# An antibody interface with a bacterial DUF2188 protein

The target is a bacterial DUF2188 domain-containing protein, possibly a single domain of it. Its site comprises one face of a helix and the neighbouring strands and loops.

Target sequence: MARTIYRVLPEGGDWKVTRSGTRLAGYARKDDAIDYGRRSALADQPSQLVISRADGTFETEYTYGNDPYPPPG

Starting antibody Fv: VH: QVQLVQSGAEVKKPGASVKVSCKASGYTFTNYLIHWVRQAPGQGLEWVGWIDPKEGVPFYAQKFRGRVTMTRDTSISTAYMELSRLRSDDTAVYYCARMGNDGFINALDYWGRGTLVTVSS VL: QAVLTQPPSVSGAPGQRVTISCTGSSSNIGAGNDVHWYQQLPGTAPKLLIYGNSNRLSGVPDRFSGSKSGTSASLAITGLQAEDEADYYCQSLDISLIATVFGGGTQLTVL

Here is the predicted structure of the unmutated complex.
Amino acid sequence: MARTIYRVLPEGGDWKVTRSGTRLAGYARKDDAIDYGRRSALADQPSQLVISRADGTFETEYTYGNDPYPPPG
Amino acid sequence: QVQLVQSGAEVKKPGASVKVSCKASGYTFTNYLIHWVRQAPGQGLEWVGWIDPKEGVPFYAQKFRGRVTMTRDTSISTAYMELSRLRSDDTAVYYCARMGNDGFINALDYWGRGTLVTVSS
Amino acid sequence: QAVLTQPPSVSGAPGQRVTISCTGSSSNIGAGNDVHWYQQLPGTAPKLLIYGNSNRLSGVPDRFSGSKSGTSASLAITGLQAEDEADYYCQSLDISLIATVFGGGTQLTVL
Repeated sequence: MARTIYRVLPEGGDWKVTRSGTRLAGYARKDDAIDYGRRSALADQPSQLVISRADGTFETEYTYGNDPYPPPG
Repeated sequence: QVQLVQSGAEVKKPGASVKVSCKASGYTFTNYLIHWVRQAPGQGLEWVGWIDPKEGVPFYAQKFRGRVTMTRDTSISTAYMELSRLRSDDTAVYYCARMGNDGFINALDYWGRGTLVTVSS
Repeated sequence: QAVLTQPPSVSGAPGQRVTISCTGSSSNIGAGNDVHWYQQLPGTAPKLLIYGNSNRLSGVPDRFSGSKSGTSASLAITGLQAEDEADYYCQSLDISLIATVFGGGTQLTVL
């Protein structure tokens, strides 16, 4: 199963959140876009949140939902 | 053994608040979302929201925003749901449930036994 | 009012097959989101039965199966037994609401 990819991207001085390329929402503040993206990605695991800088370049990413076989014990 | 143990039944008057607890054991508490789901007598399941226990960040269903607060205490692996300004139609069994994240299990894989909240005048 | 639509009730005789439908929309099942199924025996909490459209949780008999197509999903129960008498709920993610959504539930009666 592939991870669902959320992106926080610049949008004409504002910020947008996309899901698999589809625009979900727009925000004036980057922190608000990140909050929305994180909540959406957490709800939609397994997922990844990819955050861009204002110039569109990669800044950081977060991965939600484990893939590895896990047992503690 | 994954286990979610909820607090006991509550009887409240309209206008009051209730706080239900959900103590987790048998897994790493901060790695899994805790959902809250309620069921009015004779009715179906209704999602209230979830909390990410790692950061303490909740997300609420639109119907409950402004009346519900979800918190947690990581030192005792316990999640809480508080519902304020209670009405008679808030009478329901309130469940906590863990959202799986191991491989492809992203469903509500373990549930508490439920906490009956009765709101009556 | 449930976002996902299920028949309110279904029934079958022991040994027979029944199906329970779960109809969504383009913002949930139709967005490619997984469907999960829960069984709720009388007086108990729901328990996970099928996850990720078709995967049985460990310990669930193989007479339970799930499928998804388009905006709908289906739970099938073959070799119906008395202990299958319960309420069944489907569940998915609605991307428009950014919300966990349930079906209204289906009461299965074993005749």

Numbering is sequential along each chain. Antibody residues are marked heavy or light, and all others belong to the target. The structures and binding effects described here all come from computation, not experiment. Each step modifies the best design so far, the incumbent, and is compared with it.

## The helix face

In step 1, heavy Met99→Thr with light Ile98→Asn greatly decreases predicted affinity. In the incumbent, heavy Met99 rests on target Gln45, and light Ile98 on Tyr36 and Ser40. The variant cannot be placed reliably. Lost nonpolar packing is a plausible cause, but neither substitution can be singled out.

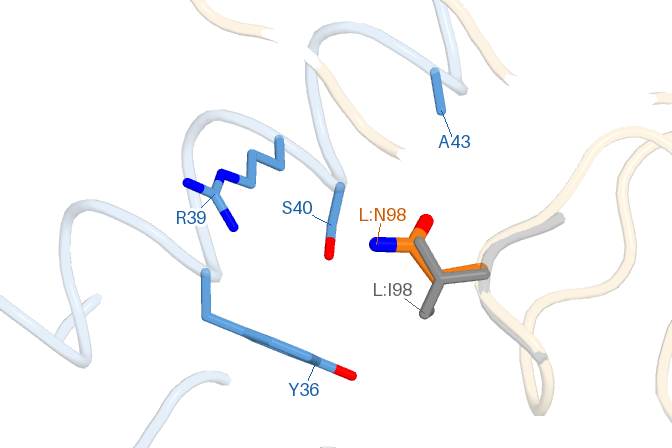
Light Ile98→Asn, laid onto the incumbent's pose near target Tyr36, Arg39, Ser40 and Ala43, with the old side chain gray, the new one orange and the target blue. These views use one predicted model apiece and draw its polar contacts as dashes; the text goes by what most predictions agree on, which may be fewer bonds.

In step 2, the heavy Trp50→Tyr variant is predicted to be a far weaker binder than the incumbent. Tryptophan spans target Arg39, Leu42 and Ala43. The smaller tyrosine ring probably cannot cover this patch, although its pose is too uncertain to show this.

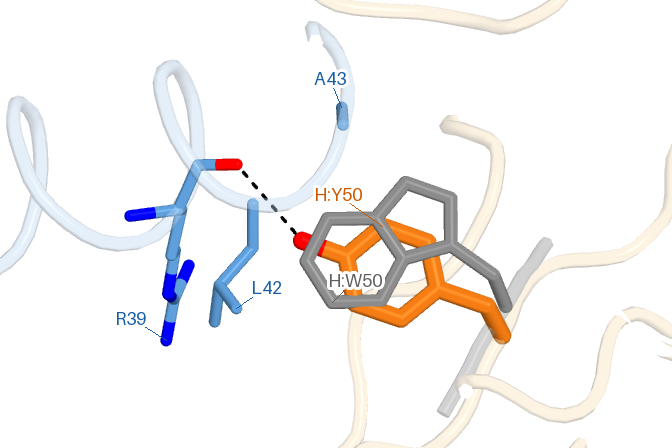
Heavy Trp50→Tyr beside target Arg39, Leu42 and Ala43.

## CDR-H3 and the target loops

In step 3, heavy Asn101→Gln with heavy Phe104→Gln leaves the antibody a much weaker predicted binder. Heavy Asn101 lies against target Gly65 and shares a backbone hydrogen bond with Asn66, while heavy Phe104 contacts Met1. No dependable pose emerges for the variant; the longer amide, the missing ring or both may spoil the fit.

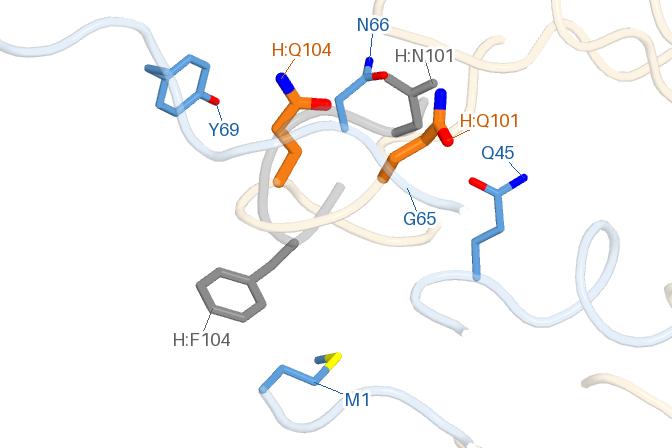
Heavy Asn101→Gln and Phe104→Gln near target Met1, Gln45, Gly65 and Asn66.

Applied to the incumbent in step 4, heavy Asp102→Gly is predicted to favor binding, and it is carried forward. The aspartate only grazes target Asn66, whereas glycine brushes Met1, Pro46 and Asn66 through Tyr69. The pose shifts: heavy Asn101 gains packing against Gln45, and heavy Asn106 loses its hydrogen bond to that residue's backbone. Removing a negative charge near target Asp67, or freeing the backbone, may help the loop settle.

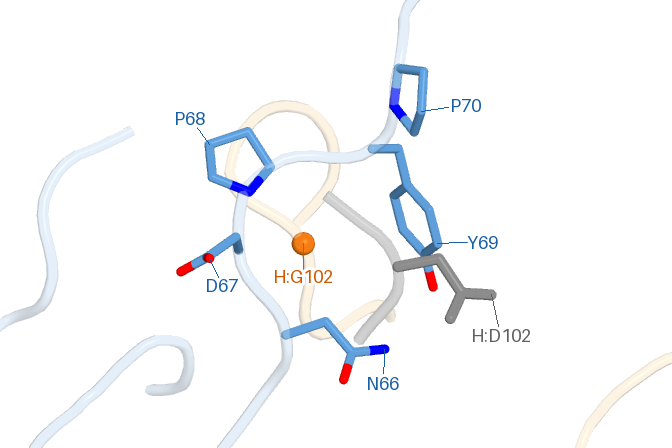
Heavy Asp102→Gly beside target Asn66 through Pro70.

Step 5 combines heavy Asn101→Gln, light Leu93→Arg and light Ile98→Gln, and predicted affinity versus the incumbent is far lower. Heavy Asn101 originally meets target Gln45, Gly65 and Asn66, light Leu93 meets Asp44, and light Ile98 meets Tyr36. The variant has no trustworthy pose, so the damage cannot be apportioned.

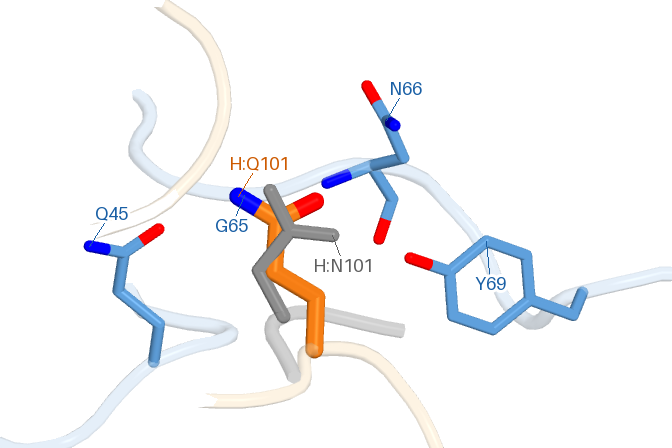
Heavy Asn101→Gln, laid onto the incumbent's pose near target Gln45, Gly65, Asn66 and Tyr69.

## CDR-H2 and target Arg39

In step 6, heavy Pro58→Thr with heavy Phe59→Glu does not appreciably alter predicted affinity, so the incumbent stays. Glutamate replaces aromatic packing on target Arg39 with a salt bridge, and threonine grazes Arg39 where proline has no lasting contact. The pose shifts, bringing heavy Val57 onto Leu42 but taking heavy Asn101 off Gln45. Gains and losses appear to cancel.

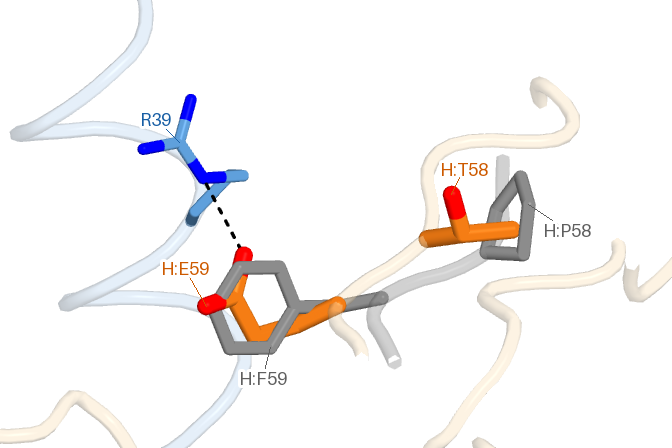
Heavy Pro58→Thr and Phe59→Glu with target Arg39.

In step 7, the variant with heavy Pro58→Thr alone is a weaker predicted binder than the incumbent. Threonine again only skims target Arg39, while heavy Leu33 and Phe104 gain packing on Leu42 and Met1, respectively. These contacts do not explain the decline. Comparison with step 6 suggests that heavy Glu59 offsets a cost of the threonine.

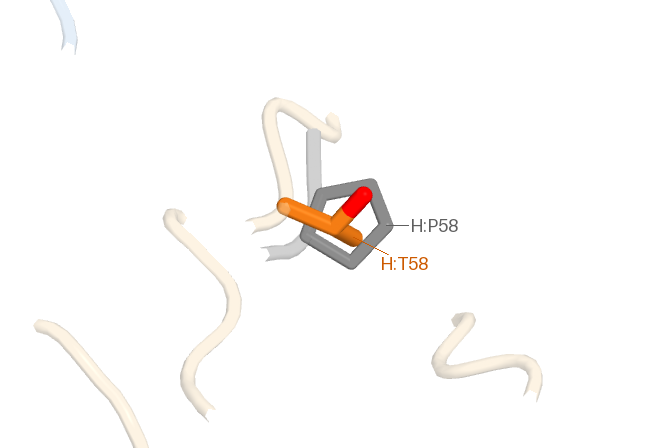
Heavy Pro58→Thr, with no target residue near enough to draw.

In step 8, heavy Phe59→Glu with heavy Phe104→Leu leaves an about equally good predicted binder, and neither is kept. The salt bridge to target Arg39 forms again. However, heavy Phe104 lies against Tyr69 and Pro71 in the incumbent, and leucine merely brushes Met1. One substitution may offset the other, or both may matter little.

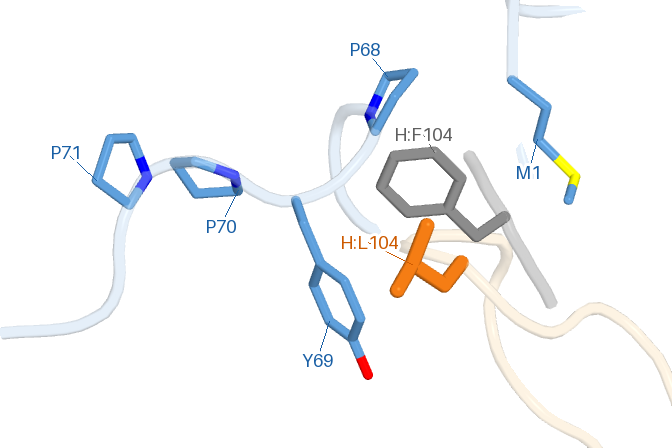
Heavy Phe104→Leu near target Met1 and Pro68 through Pro71.

Applied in step 9, heavy Phe59→Glu with light Ala99→Gly is predicted to disfavor binding. Glutamate pairs with target Arg39, and glycine grazes Ala43 where alanine has no stable contact. The shifted pose puts heavy Arg65 near Arg39, and costs heavy Asn101 its packing and light Ala31 its backbone hydrogen bond to Arg19. Repulsion between the arginines and these losses may outweigh the salt bridge.

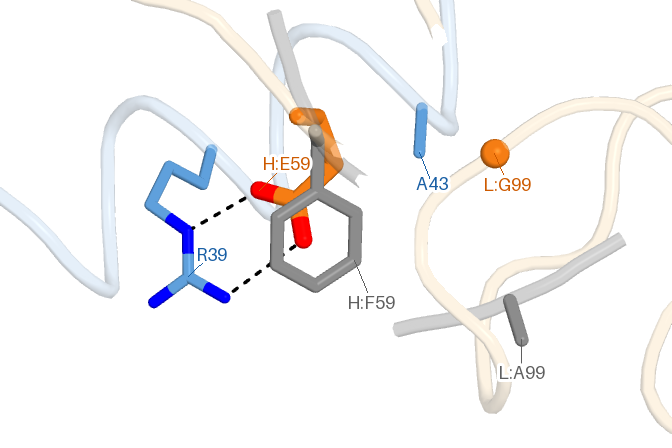
Heavy Phe59→Glu and light Ala99→Gly with target Arg39 and Ala43.

## The heavy chain across helix and loops

Step 10 combines heavy Asp52→Tyr, Gly102→Ser and Gly103→Ala; predicted affinity is higher, and this variant becomes the incumbent. Tyrosine, like the aspartate it replaces, sits against target Leu42, and an aromatic ring plausibly suits that nonpolar neighbour better. The two CDR-H3 positions still touch the target only lightly, around Pro46 and Asn66. Credit belongs to the set.

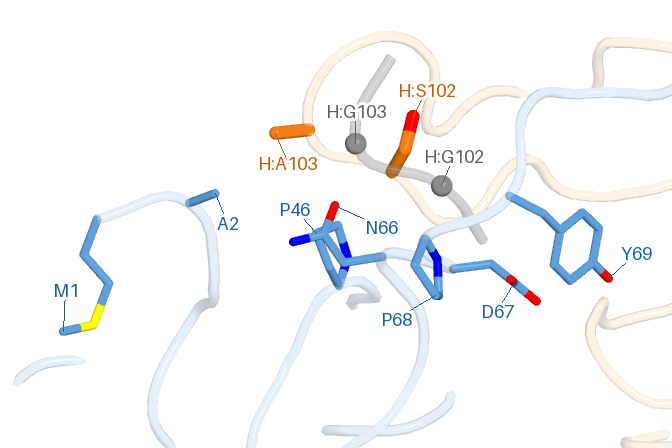
Heavy Gly102→Ser and Gly103→Ala near target Met1, Ala2, Pro46 and Asn66 through Tyr69.

In step 11, heavy Pro58→Thr with heavy Phe59→Glu increases predicted affinity, and both are retained. As in step 6, a salt bridge replaces packing on target Arg39, and heavy Val57 reaches Leu42. In this shifted pose, heavy Ile105 also meets Pro46, and heavy Asn101 trades its backbone hydrogen bond with Asn66 for a hydrogen bond to Gln45. The value of this pair apparently depends on the residues around it.

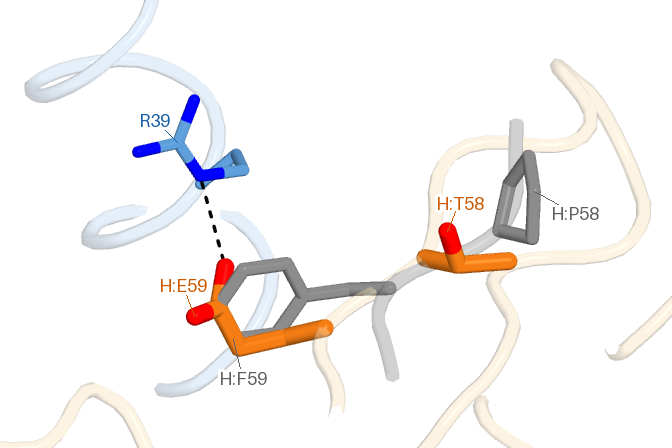
Heavy Pro58→Thr and Phe59→Glu beside target Arg39.

## CDR-L3 along the helix

In step 12, the light Ile98→Asp variant is predicted to bind more weakly than the incumbent. Isoleucine lies against target Tyr36 and Arg39. Aspartate keeps the Tyr36 contact and adds a hydrogen bond there, but loses Arg39. The new bond probably cannot repay the lost packing and the cost of stripping water from a charge.

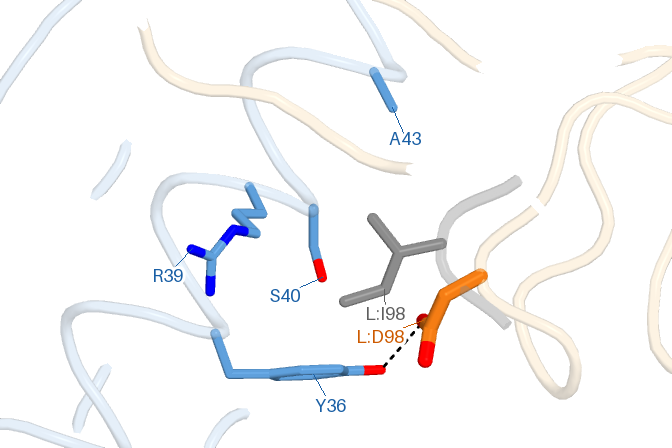
Light Ile98→Asp beside target Tyr36, Arg39, Ser40 and Ala43.

In step 13, heavy Glu55→Trp with light Leu93→Lys leaves a far weaker predicted binder. Glutamate only skims target Arg38 and Tyr64, whereas tryptophan presses on Leu42 and Tyr64. Lysine keeps leucine's contacts with Ala43 and Asp44. The contacts alone do not explain the loss; a partly buried lysine charge or crowding by tryptophan might.

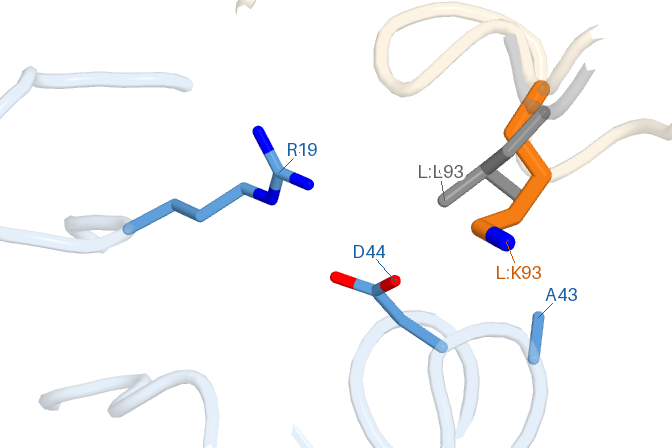
Light Leu93→Lys near target Arg19, Ala43 and Asp44.

## Around target Leu42 and Asn66

Applied together in step 14, heavy Asn31→Gln, Tyr52→Phe and Ser102→Asp are predicted to disfavor binding. Glutamine gives up a glancing contact with target Gln45, while the other two positions stay on Leu42 and Asn66. Elsewhere, heavy Asn101 regains its Asn66 bond, but contacts with Arg39, Asp44 and Pro46 disappear. Step 4 makes the aspartate a suspect, though it is not isolated here.

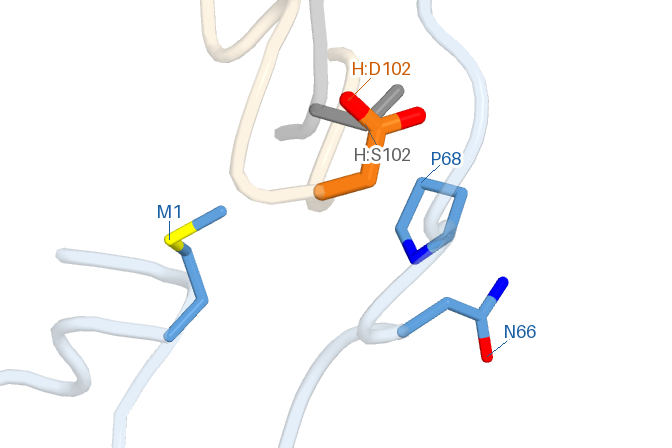
Heavy Ser102→Asp near target Met1, Asn66 and Pro68.

Step 15 pairs heavy Leu33→Phe with heavy Tyr52→Trp, and predicted affinity versus the incumbent is far lower. Both new rings bear on target Leu42, which tyrosine already contacts and leucine only brushes. Heavy Asn101 loses its hold on Gln45, and heavy Asn106 its hydrogen bond to Asp44. The combined bulk may displace CDR-H3.

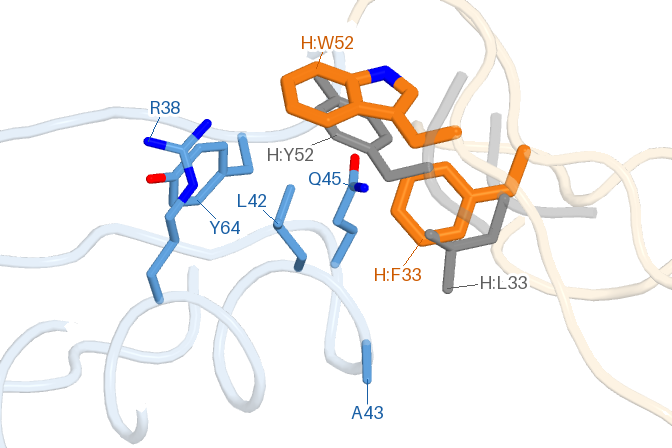
Heavy Leu33→Phe and Tyr52→Trp near target Arg38, Leu42, Ala43, Gln45 and Tyr64.

In step 16, heavy Ser102→Gly with light Ala99→Gly increases predicted affinity, and both are kept. Heavy position 102 exchanges packing on target Asn66 for glancing contacts with Met1, Pro46 and Asn66, and light Gly99 newly brushes Ala43. Elsewhere, hydrogen bonds to Asp44 and Gln45 and packing on Pro46 are lost, so contacts do not account for the gain. Glycine may relieve loop strain, although light Gly99 also appears in the unfavorable pair of step 9.

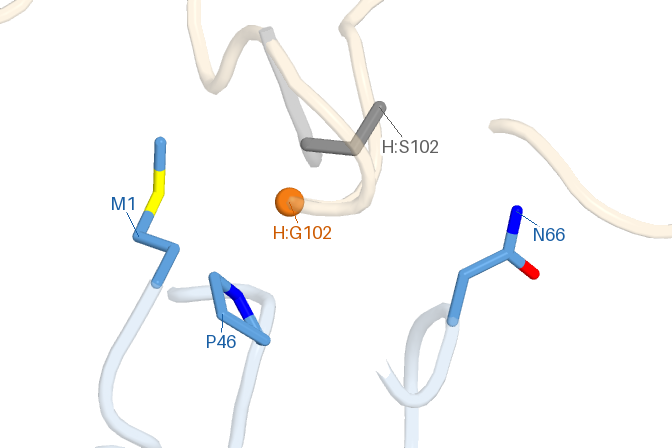
Heavy Ser102→Gly near target Met1, Pro46 and Asn66.

## The whole interface

The step 16 variant is the best overall, with a confidently modelled interface and far better predicted binding than the start. It carries heavy Asp52→Tyr, Pro58→Thr, Phe59→Glu, Asp102→Gly and Gly103→Ala, plus light Ala99→Gly.

Final sequence: VH: QVQLVQSGAEVKKPGASVKVSCKASGYTFTNYLIHWVRQAPGQGLEWVGWIYPKEGVTEYAQKFRGRVTMTRDTSISTAYMELSRLRSDDTAVYYCARMGNGAFINALDYWGRGTLVTVSS VL: QAVLTQPPSVSGAPGQRVTISCTGSSSNIGAGNDVHWYQQLPGTAPKLLIYGNSNRLSGVPDRFSGSKSGTSASLAITGLQAEDEADYYCQSLDISLIGTVFGGGTQLTVL

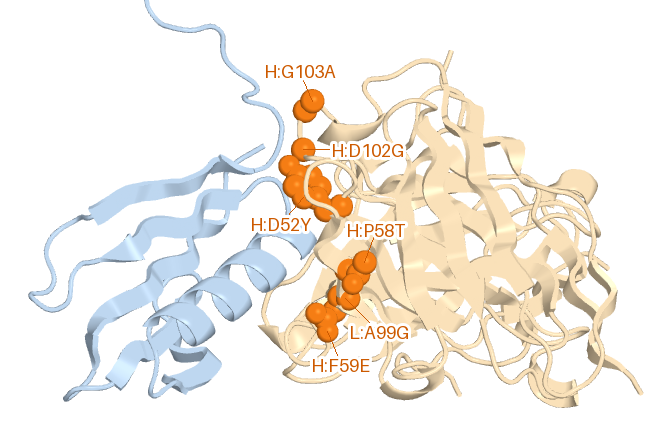
The final complex, with the target pale blue, the antibody pale orange and side chains that differ from the start as orange spheres.

The predictions favor nonpolar cover for the target helix. Heavy Trp50 provides a broad ring over Arg39, Leu42 and Ala43, and heavy Tyr52 and Val57 join it on Leu42. Aliphatic light Leu93 covers Ala43 and Asp44, and light Ile98 covers Tyr36 and Arg39.

Around this core, the favored design pairs acidic heavy Glu59 and the backbone of heavy Thr58 with Arg39, a benefit that depends on context. Heavy Asn101 fits against Gln45 and Gly65, with small, uncharged residues at heavy 102 and 103. Light Ala31, Asn33 and Ile95 engage Arg19, though no step varies them.

The predictions argue against a smaller ring at heavy 50 and against aspartate at heavy 102 or light 98. On the less direct evidence of combined substitutions, they also discourage a positive charge at light 93, glutamine at heavy 101, and enlarging heavy 33 and 52 together.